The target is a DUF523 domain-containing protein from Deinococcus, or possibly one domain of it. Its binding site combines helical surface with a short strand and neighboring loops, and the binder is a 65-residue minibinder that meets it with two helices.

Target sequence: MERILVSACLLGERVRYDGRAAAWEPPALWLKWQRQGRLLPFCAECAAGFAVPRPKAERLGERVVEQTGADVTADFRRGAELTLAFAHRHSIRLAVLKEKSPSCGVNIIYDGSFSGRQITGEGVVAALLRQHGIQVFSEHELERVQQWLEVH

Starting binder sequence: QDRRRSEYERRLYELYIEAFRRVAERIRERRRSGGGSTSSNDRYLLYILIQILEDFLYFLRILAQ

The predicted pose of the binder on its target:
């Protein structure tokens, strides 16, 4: 059975920077996959050793900065490398990641101004997984994940 | 060739050691501040620590081949 790497906050883990889980109502397809034991959770930022809660962070070009001004690029890269290692150990070929996260954003991220402005872009984890041939989808793209599963 | 592979393996070794240290220290900090009663975050940190250890052991088995 194909397993799916998922952002831990999408499975209800309270690991987001503000100490919350992802604010979404999981659709029936997600609940089905969860009952099948298909979903493998991982939080790159927890693996990097970040606290919960922690200052909000946004990507700024190749860097990741906290709202406090701290440069946390190396920490985010370490979290992404740990996520890739986890994915490889479990022979993961696809992931569902939390949109807009500086780690997990798939198509959309915040722009580094801490103003709520969104841009096209990807988080550090999403980028690294893609570079290694892992298919990456957001929690808004579950129908596309199902289509992938049906032909693989 | 062998030098480049050895440097890559050393970097991964350091990655796992650093990750383990940081997550373990986070767990200790939460326990010292009187947490750990009903916090789901403590349970999740233990899960992550176990995954880092499992990845590290897997890596070591590959090196031994």

The first binder helix lies along R78, E81 and L82 of the target and reaches the stretch from A47 to A51. The second runs from the target loop at E13 to V15, past P41 to C46, and on to F86 and R89. All structures and binding outcomes here are computed, not measured. Each design is made from the baseline, the best binder so far, and compared with it.

The first design is R43→I + Y44→S. Binder R43 forms a salt bridge with target E13, while Y44 rests against A8, E13, V15, C43 and C46 and hydrogen-bonds to the C43 backbone. When the pair is introduced, predicted binding is essentially unchanged, and the baseline stays. I43 makes no lasting contact, and S44 hydrogen-bonds to E13. The contacts do not explain why losing so much packing costs so little.

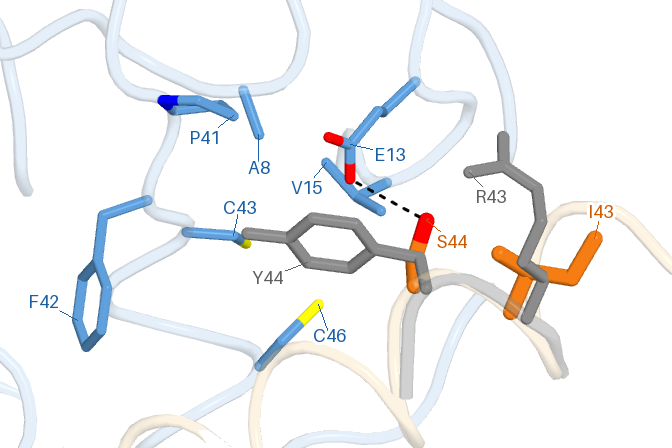
R43→I + Y44→S near target A8, E13, V15, C43 and C46, with old side chains gray, new ones orange and target residues blue. Here and below, any dashes link polar atoms that lie close in one sampled model; a bond that most other predictions lack is treated as absent in the text.

Y16→I + D55→W replaces a tyrosine lying against target L82 and A85, and an aspartate that pairs with target R89 and hydrogen-bonds to the F86 backbone. This variant is predicted to be a far weaker binder and is dropped. It has no reliable docked arrangement from which to read contacts. Tryptophan removes the charge facing R89 and adds bulk, but the smaller side chain at 16 may also contribute.

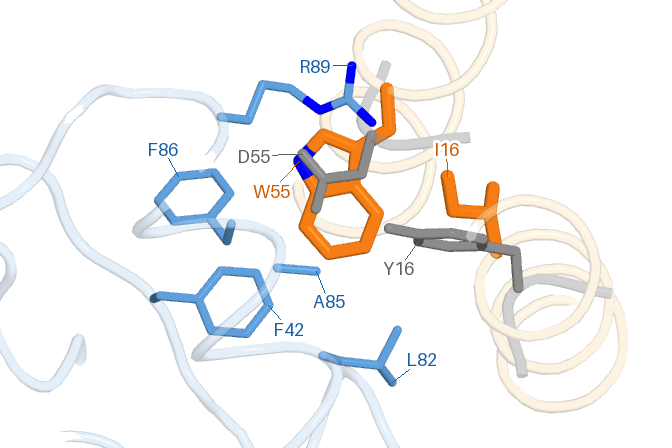
Y16→I + D55→W beside target L82, A85, F86 and R89.

L15→F changes a leucine that sits against target R78, E81 and L82. What the substitution does in the model is boost binding, and it becomes the baseline. F15 keeps those neighbors and adds a backbone hydrogen bond with R78. Elsewhere, binder R22 gains a bond to the target's A48 backbone and D55 and F59 reach A85, although R11 loses its salt bridge to E81 and Y16 leaves A85. The broader ring probably covers the leucine and the hydrocarbon stems of the charged residues better, reseating both helices.

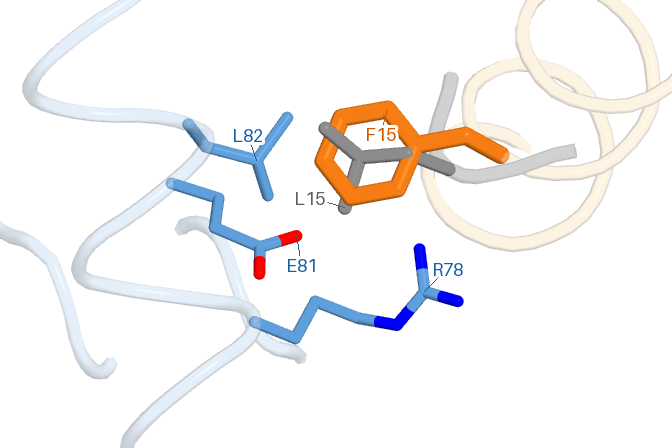
L15→F with target R78, E81 and L82.

F15→H + Y44→S alters that ring on target R78, E81 and L82, together with the tyrosine covering A8, E13, V15, C43 and C46. According to the prediction, the pair makes the binder far worse at holding the target, and it is discarded. The binder docks differently, with H15 against target R3, L40 and H90 and S44 making no stable contact. Since S44 was tolerated earlier, the polar histidine is the likelier cause, though weakening both helices at once may matter.

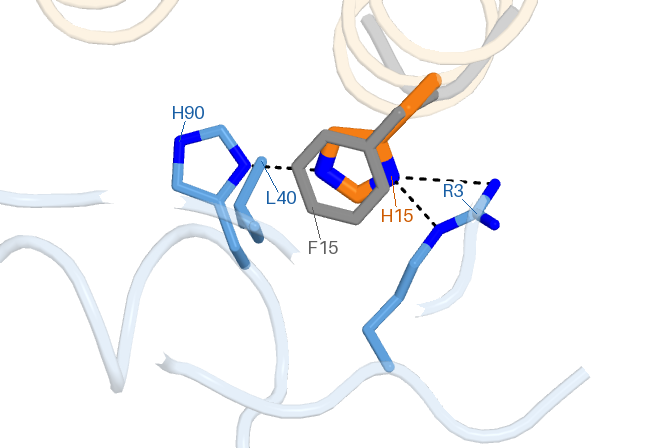
F15→H beside target R3, L40 and H90, with the earlier binder superimposed on the variant's pose.

F15→L + N41→Q restores the leucine facing target R78, E81 and L82 and lengthens an asparagine bonded to the target's R14 backbone. With these substitutions, computed binding stays about level, so the baseline is retained. L15 packs as before but lacks the backbone bond to R78, while Q41 leans on R14 and bonds to the backbones of R14 and G19. The longer amide may be making up for the loss of the ring.

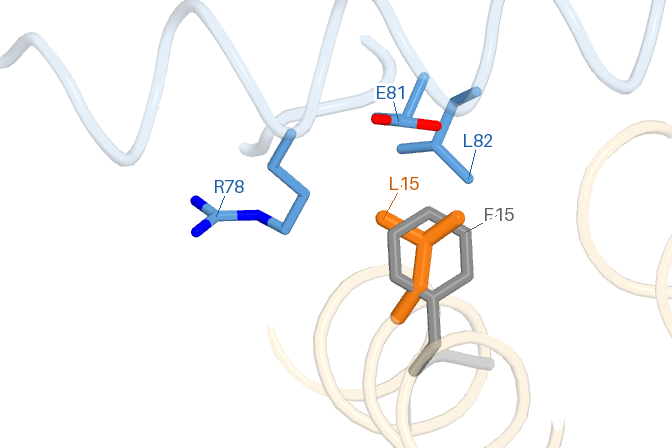
F15→L with target R78, E81 and L82.

I52→L reshapes a side chain that only grazes target A47 and L82. The variant is modelled as an equivalent binder and is not kept. L52 meets both residues more fully, but binder F15 and A19 lose their packing on L82, and F15 its bond to R78. One set of contacts seems to be traded for another.

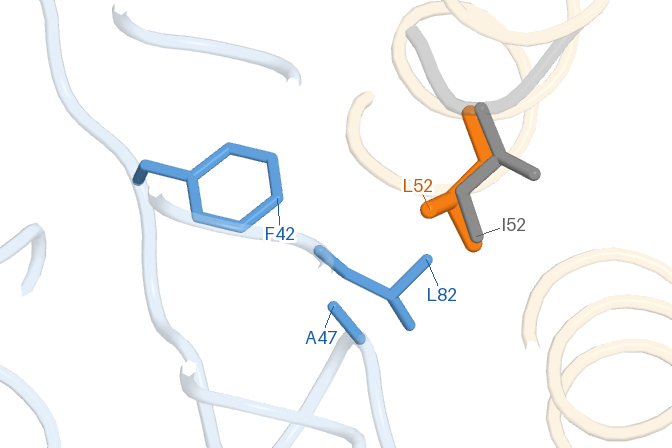
I52→L among target F42, A47 and L82.

I52→W + D55→W puts tryptophans in place of that isoleucine, near target A47 and L82, and the aspartate on A85, F86 and R89. The predicted effect is to reduce binding sharply, and the design is set aside. No dependable complex emerges. Two large rings on neighboring helical turns may not fit here, and the salt bridge to R89 is impossible, as in the earlier W55 design.

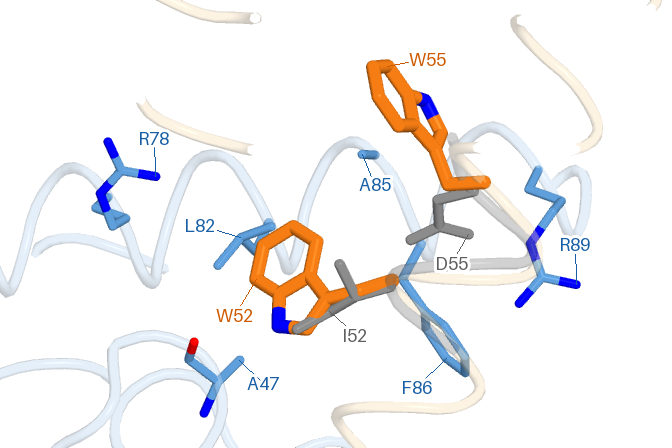
I52→W + D55→W overlaid on the baseline pose, near target A47, L82, F86 and R89.

R30→T shortens an arginine that hydrogen-bonds to the backbone of target V52. By prediction, the binder is no better or worse at holding the target, and R30 stays. T30 has no persistent contact. A bond made by a flexible side chain at the rim probably adds little, because water can replace it.

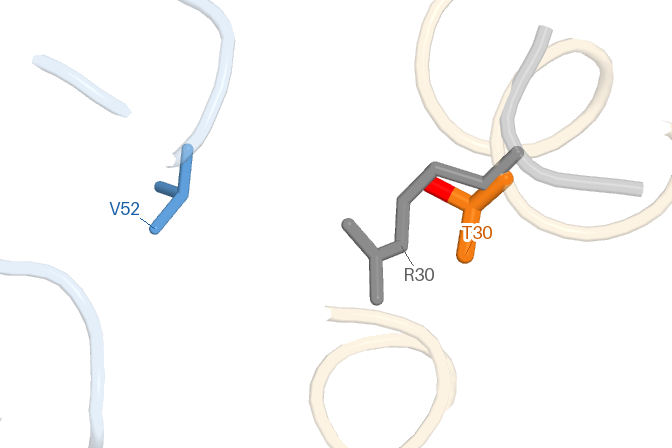
R30→T near target V52.

V23→N + E54→Y changes a valine touching target A47 and a glutamate lying along target R89. When both enter the baseline, predicted binding is greatly weakened, and neither is kept. N23 hydrogen-bonds to the A47 backbone and Y54 still rests on R89, but binder F15 and R22 lose their bonds to R78 and A48. A polar amide may suit the small nonpolar A47 poorly, although the tyrosine's share cannot be separated.

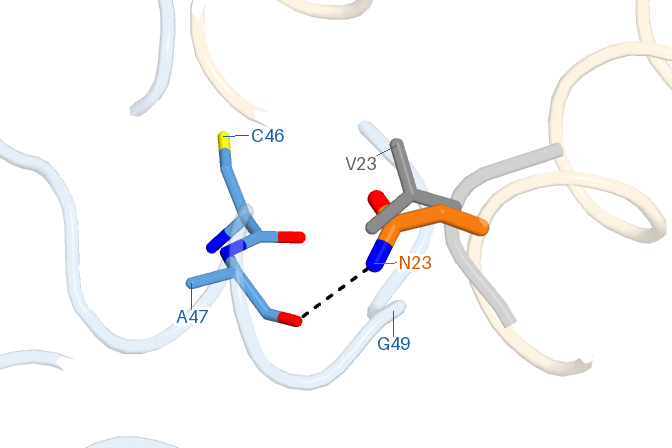
V23→N with target C46, A47 and G49.

Y44→W + I48→K enlarges the ring on target A8, E13, V15, C43 and C46 and puts a charge in place of an isoleucine on F42 and A47. The variant is expected to be a much weaker binder and is abandoned. The model cannot place it with confidence. Burying lysine on a nonpolar patch is a plausible cause, and tryptophan may also crowd its site.

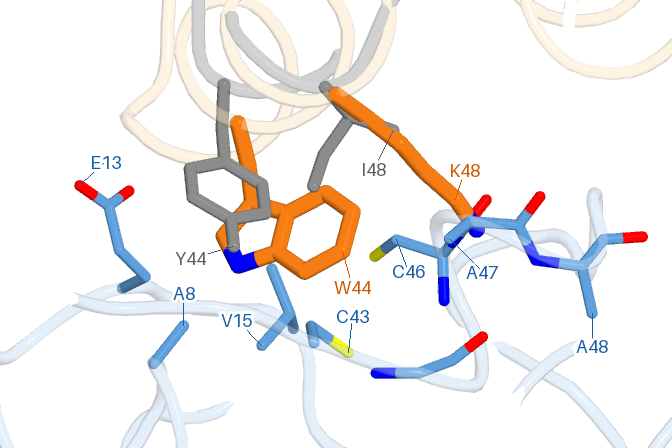
Y44→W + I48→K overlaid on the baseline pose, near target A8, V15, C43, C46 and A47.

N41→D + E54→Q swaps amide and acid at two positions, one bonded to the target's R14 backbone and the other resting on R89. The computed result is reduced binding, so the baseline stands. D41 only brushes R14, Q54 hydrogen-bonds to R89, and binder F15 loses its hold on R78. Aspartate cannot donate a hydrogen bond as asparagine can, which may explain the lost link to R14, but neither substitution is tested alone.

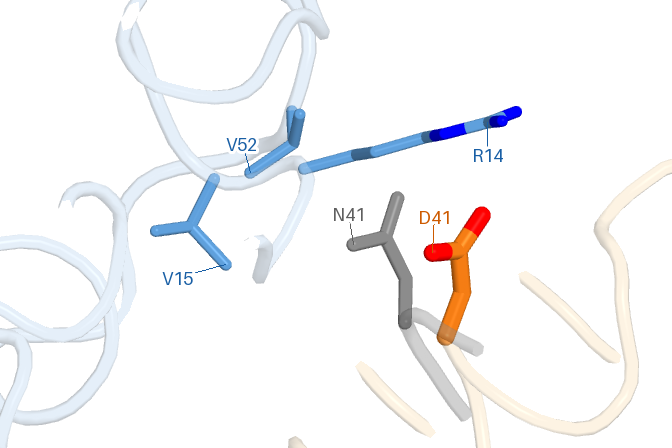
N41→D near target R14, V15 and V52.

D55→Y replaces only the aspartate that touches target A85, pairs with R89 and bonds to the F86 backbone. The prediction makes this binder far worse at holding the target, and D55 is retained. Y55 lies against A85 and R89 without those polar bonds, and binder Y58 and F59 lose contact with R89 and A85. The position appears to need a compact acid and to resist a large ring, consistent with both W55 designs.

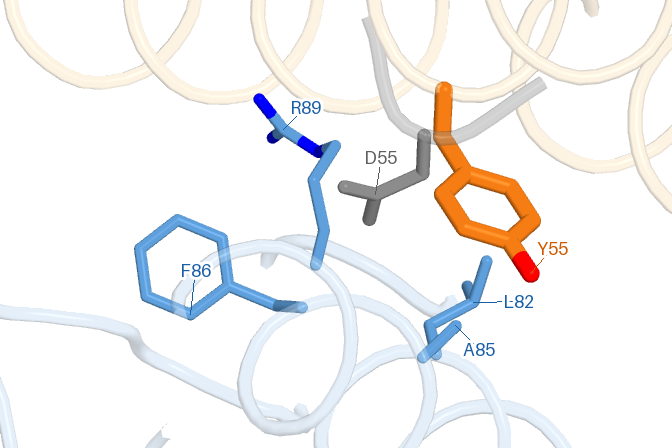
D55→Y with target L82, A85, F86 and R89.

N41→Q + Y44→F lengthens the amide bonded to target R14 and removes the hydroxyl from the tyrosine that spans A8, E13, V15, C43 and C46 and bonds to the C43 backbone. With this pair, predicted binding is improved, and the design becomes the baseline. Q41 keeps the bond to the R14 backbone, and F44 keeps the packing without the bond to C43. Glutamine may reach the loop more comfortably, and phenylalanine may be easier to bury, but the gain belongs to the pair.

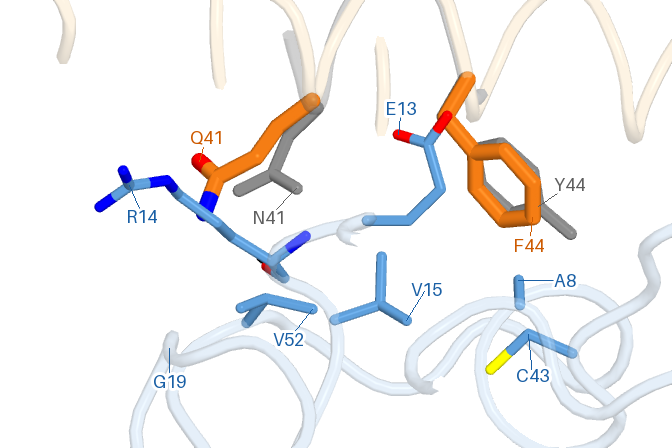
N41→Q + Y44→F with target A8, E13, R14, V15 and C43.

Q51→E charges a glutamine that touches target F86 and hydrogen-bonds to R89. The variant is predicted to bind equivalently and is not adopted. E51 stays on F86, forms a salt bridge with R89 and bonds to H90. The cost of stripping water from a carboxylate may cancel these gains, especially as binder D55 already pairs with R89.

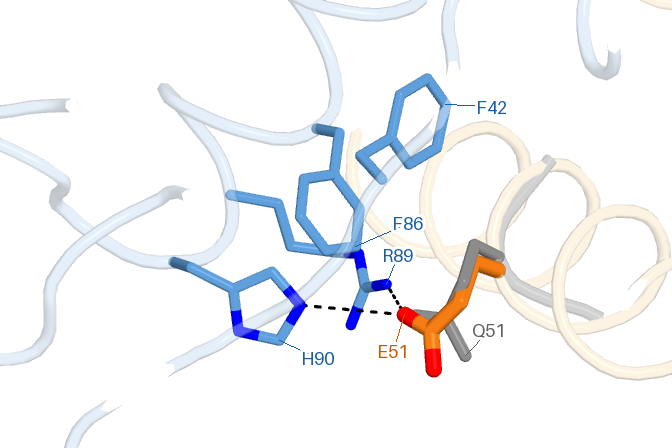
Q51→E among target F42, F86, R89 and H90.

E54→L makes the glutamate along target R89 nonpolar. In the model it leaves binding as it was, and the baseline is unchanged. L54 also rests on R89. The glutamate formed no salt bridge there, so its charge was probably contributing little.

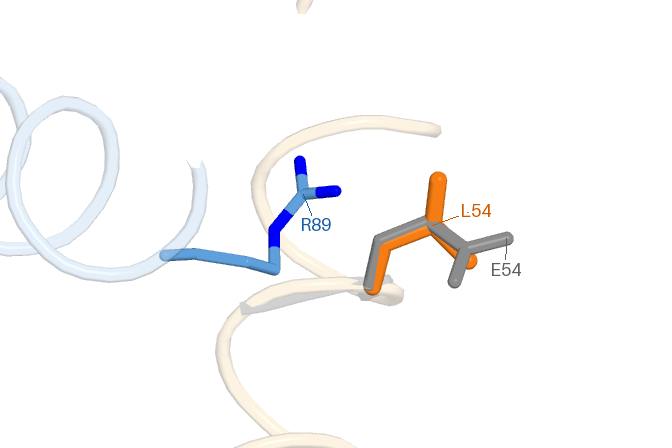
E54→L beside target R89.

E54→A trims the same glutamate on target R89 to a methyl group. The binder is predicted to hold the target about as well as before, and E54 again stays. Even A54 touches R89, suggesting that side-chain length matters little here. This tolerance casts suspicion on N23 and D41 in the earlier pairs, without clearing Y54 or Q54.

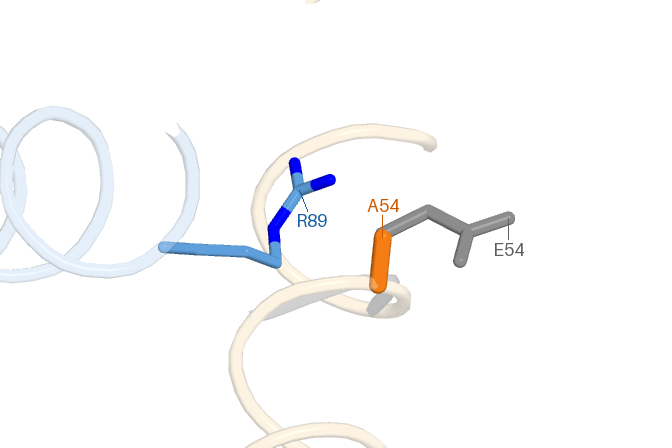
E54→A beside target R89.

S40→Q + L53→V alters a serine that skims target E13 and a leucine with no regular target contact. When they are introduced, computed binding is essentially unchanged, and neither is carried forward. Q40 bonds to the target's G12 backbone, V53 remains out of contact, and binder D55 slips off A85. Both positions seem too peripheral to matter much.

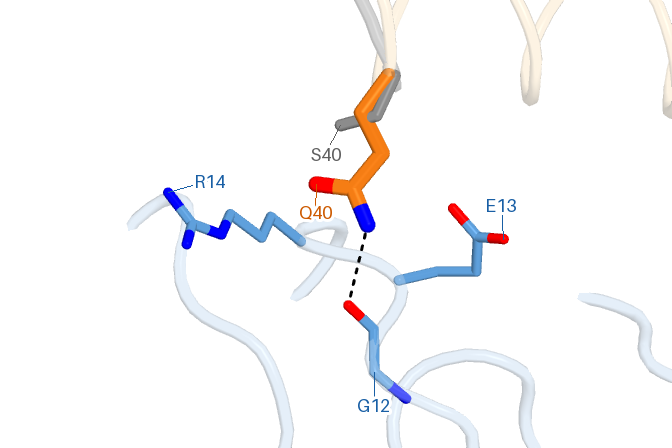
S40→Q near target G12, E13 and R14.

R22→Q + I48→N changes an arginine that pairs with target D75, bonds to the A48 backbone and lies against the like-charged R78, along with the isoleucine on F42, C46 and A47. The variant is modelled as a weaker binder and is dropped. Q22 keeps only the packing on R78, while N48 touches F42 and bonds to the C43 backbone but leaves C46 and A47. Relief from charge repulsion apparently does not repay the lost salt bridge and nonpolar contact.

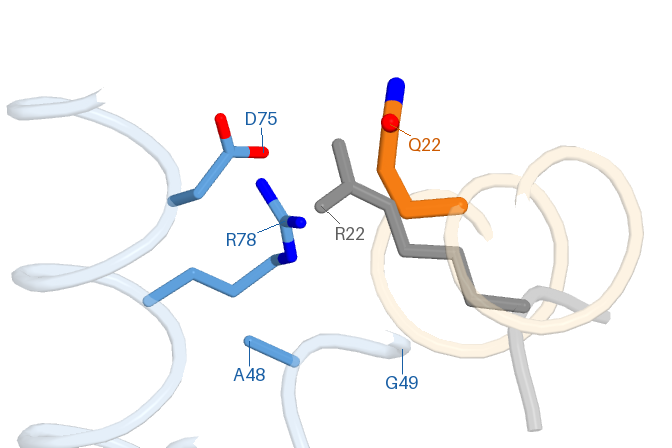
R22→Q with target A48, G49, D75 and R78.

A19→S + F59→V changes an alanine on target L82 and a phenylalanine on A85. The pair leaves predicted binding about where it was, and the baseline holds. S19 stays on L82 and adds a hydrogen bond to R78, while V59 loses touch with the target. A small gain may offset a small loss, or both may be unimportant.

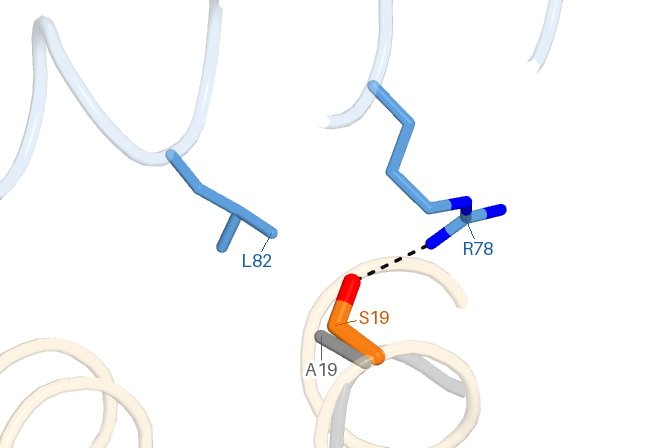
A19→S with target R78 and L82.

The best design overall is L15→F + N41→Q + Y44→F. It is predicted to bind better than the starting binder, with a confidently modelled interface.

Final binder sequence: QDRRRSEYERRLYEFYIEAFRRVAERIRERRRSGGGSTSSQDRFLLYILIQILEDFLYFLRILAQ

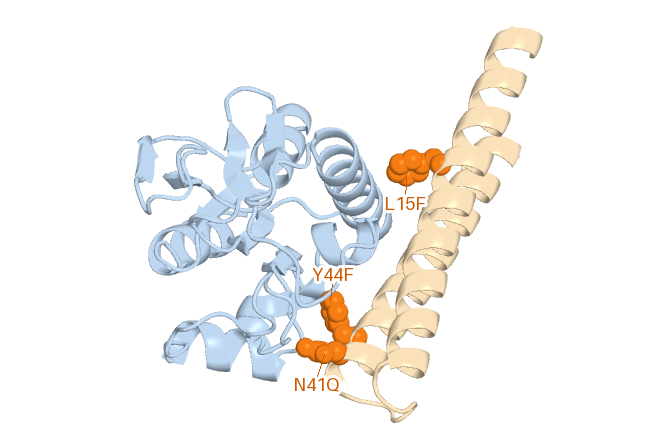
The final complex, with the target pale blue, the binder pale orange and side chains that differ from the start shown as orange spheres.

Against this target, the predictions favor phenylalanine at binder position 15, covering target R78, E81 and L82, and aspartate at 55, facing R89 and the F86 backbone. These two have support from single substitutions. They also favor glutamine at 41, on the R14 backbone, together with phenylalanine at 44, on the patch around V15 and C46, although serine at 44 is tolerated in one setting. Paired designs suggest keeping nonpolar side chains at 23 and 48, around target A47, and arginine at 22, opposite D75.

Binder positions 30, 40, 43, 51, 53, 54 and 59 accept at least some change with little predicted effect, as do serine at 19 and leucine at 52, and extra polar bonds at the rim bring no clear gain. The predictions argue most directly against a large aromatic at 55 and, more tentatively, against histidine at 15, aspartate at 41, tryptophan at 44 or 52, and polar or charged groups at 23 and 48.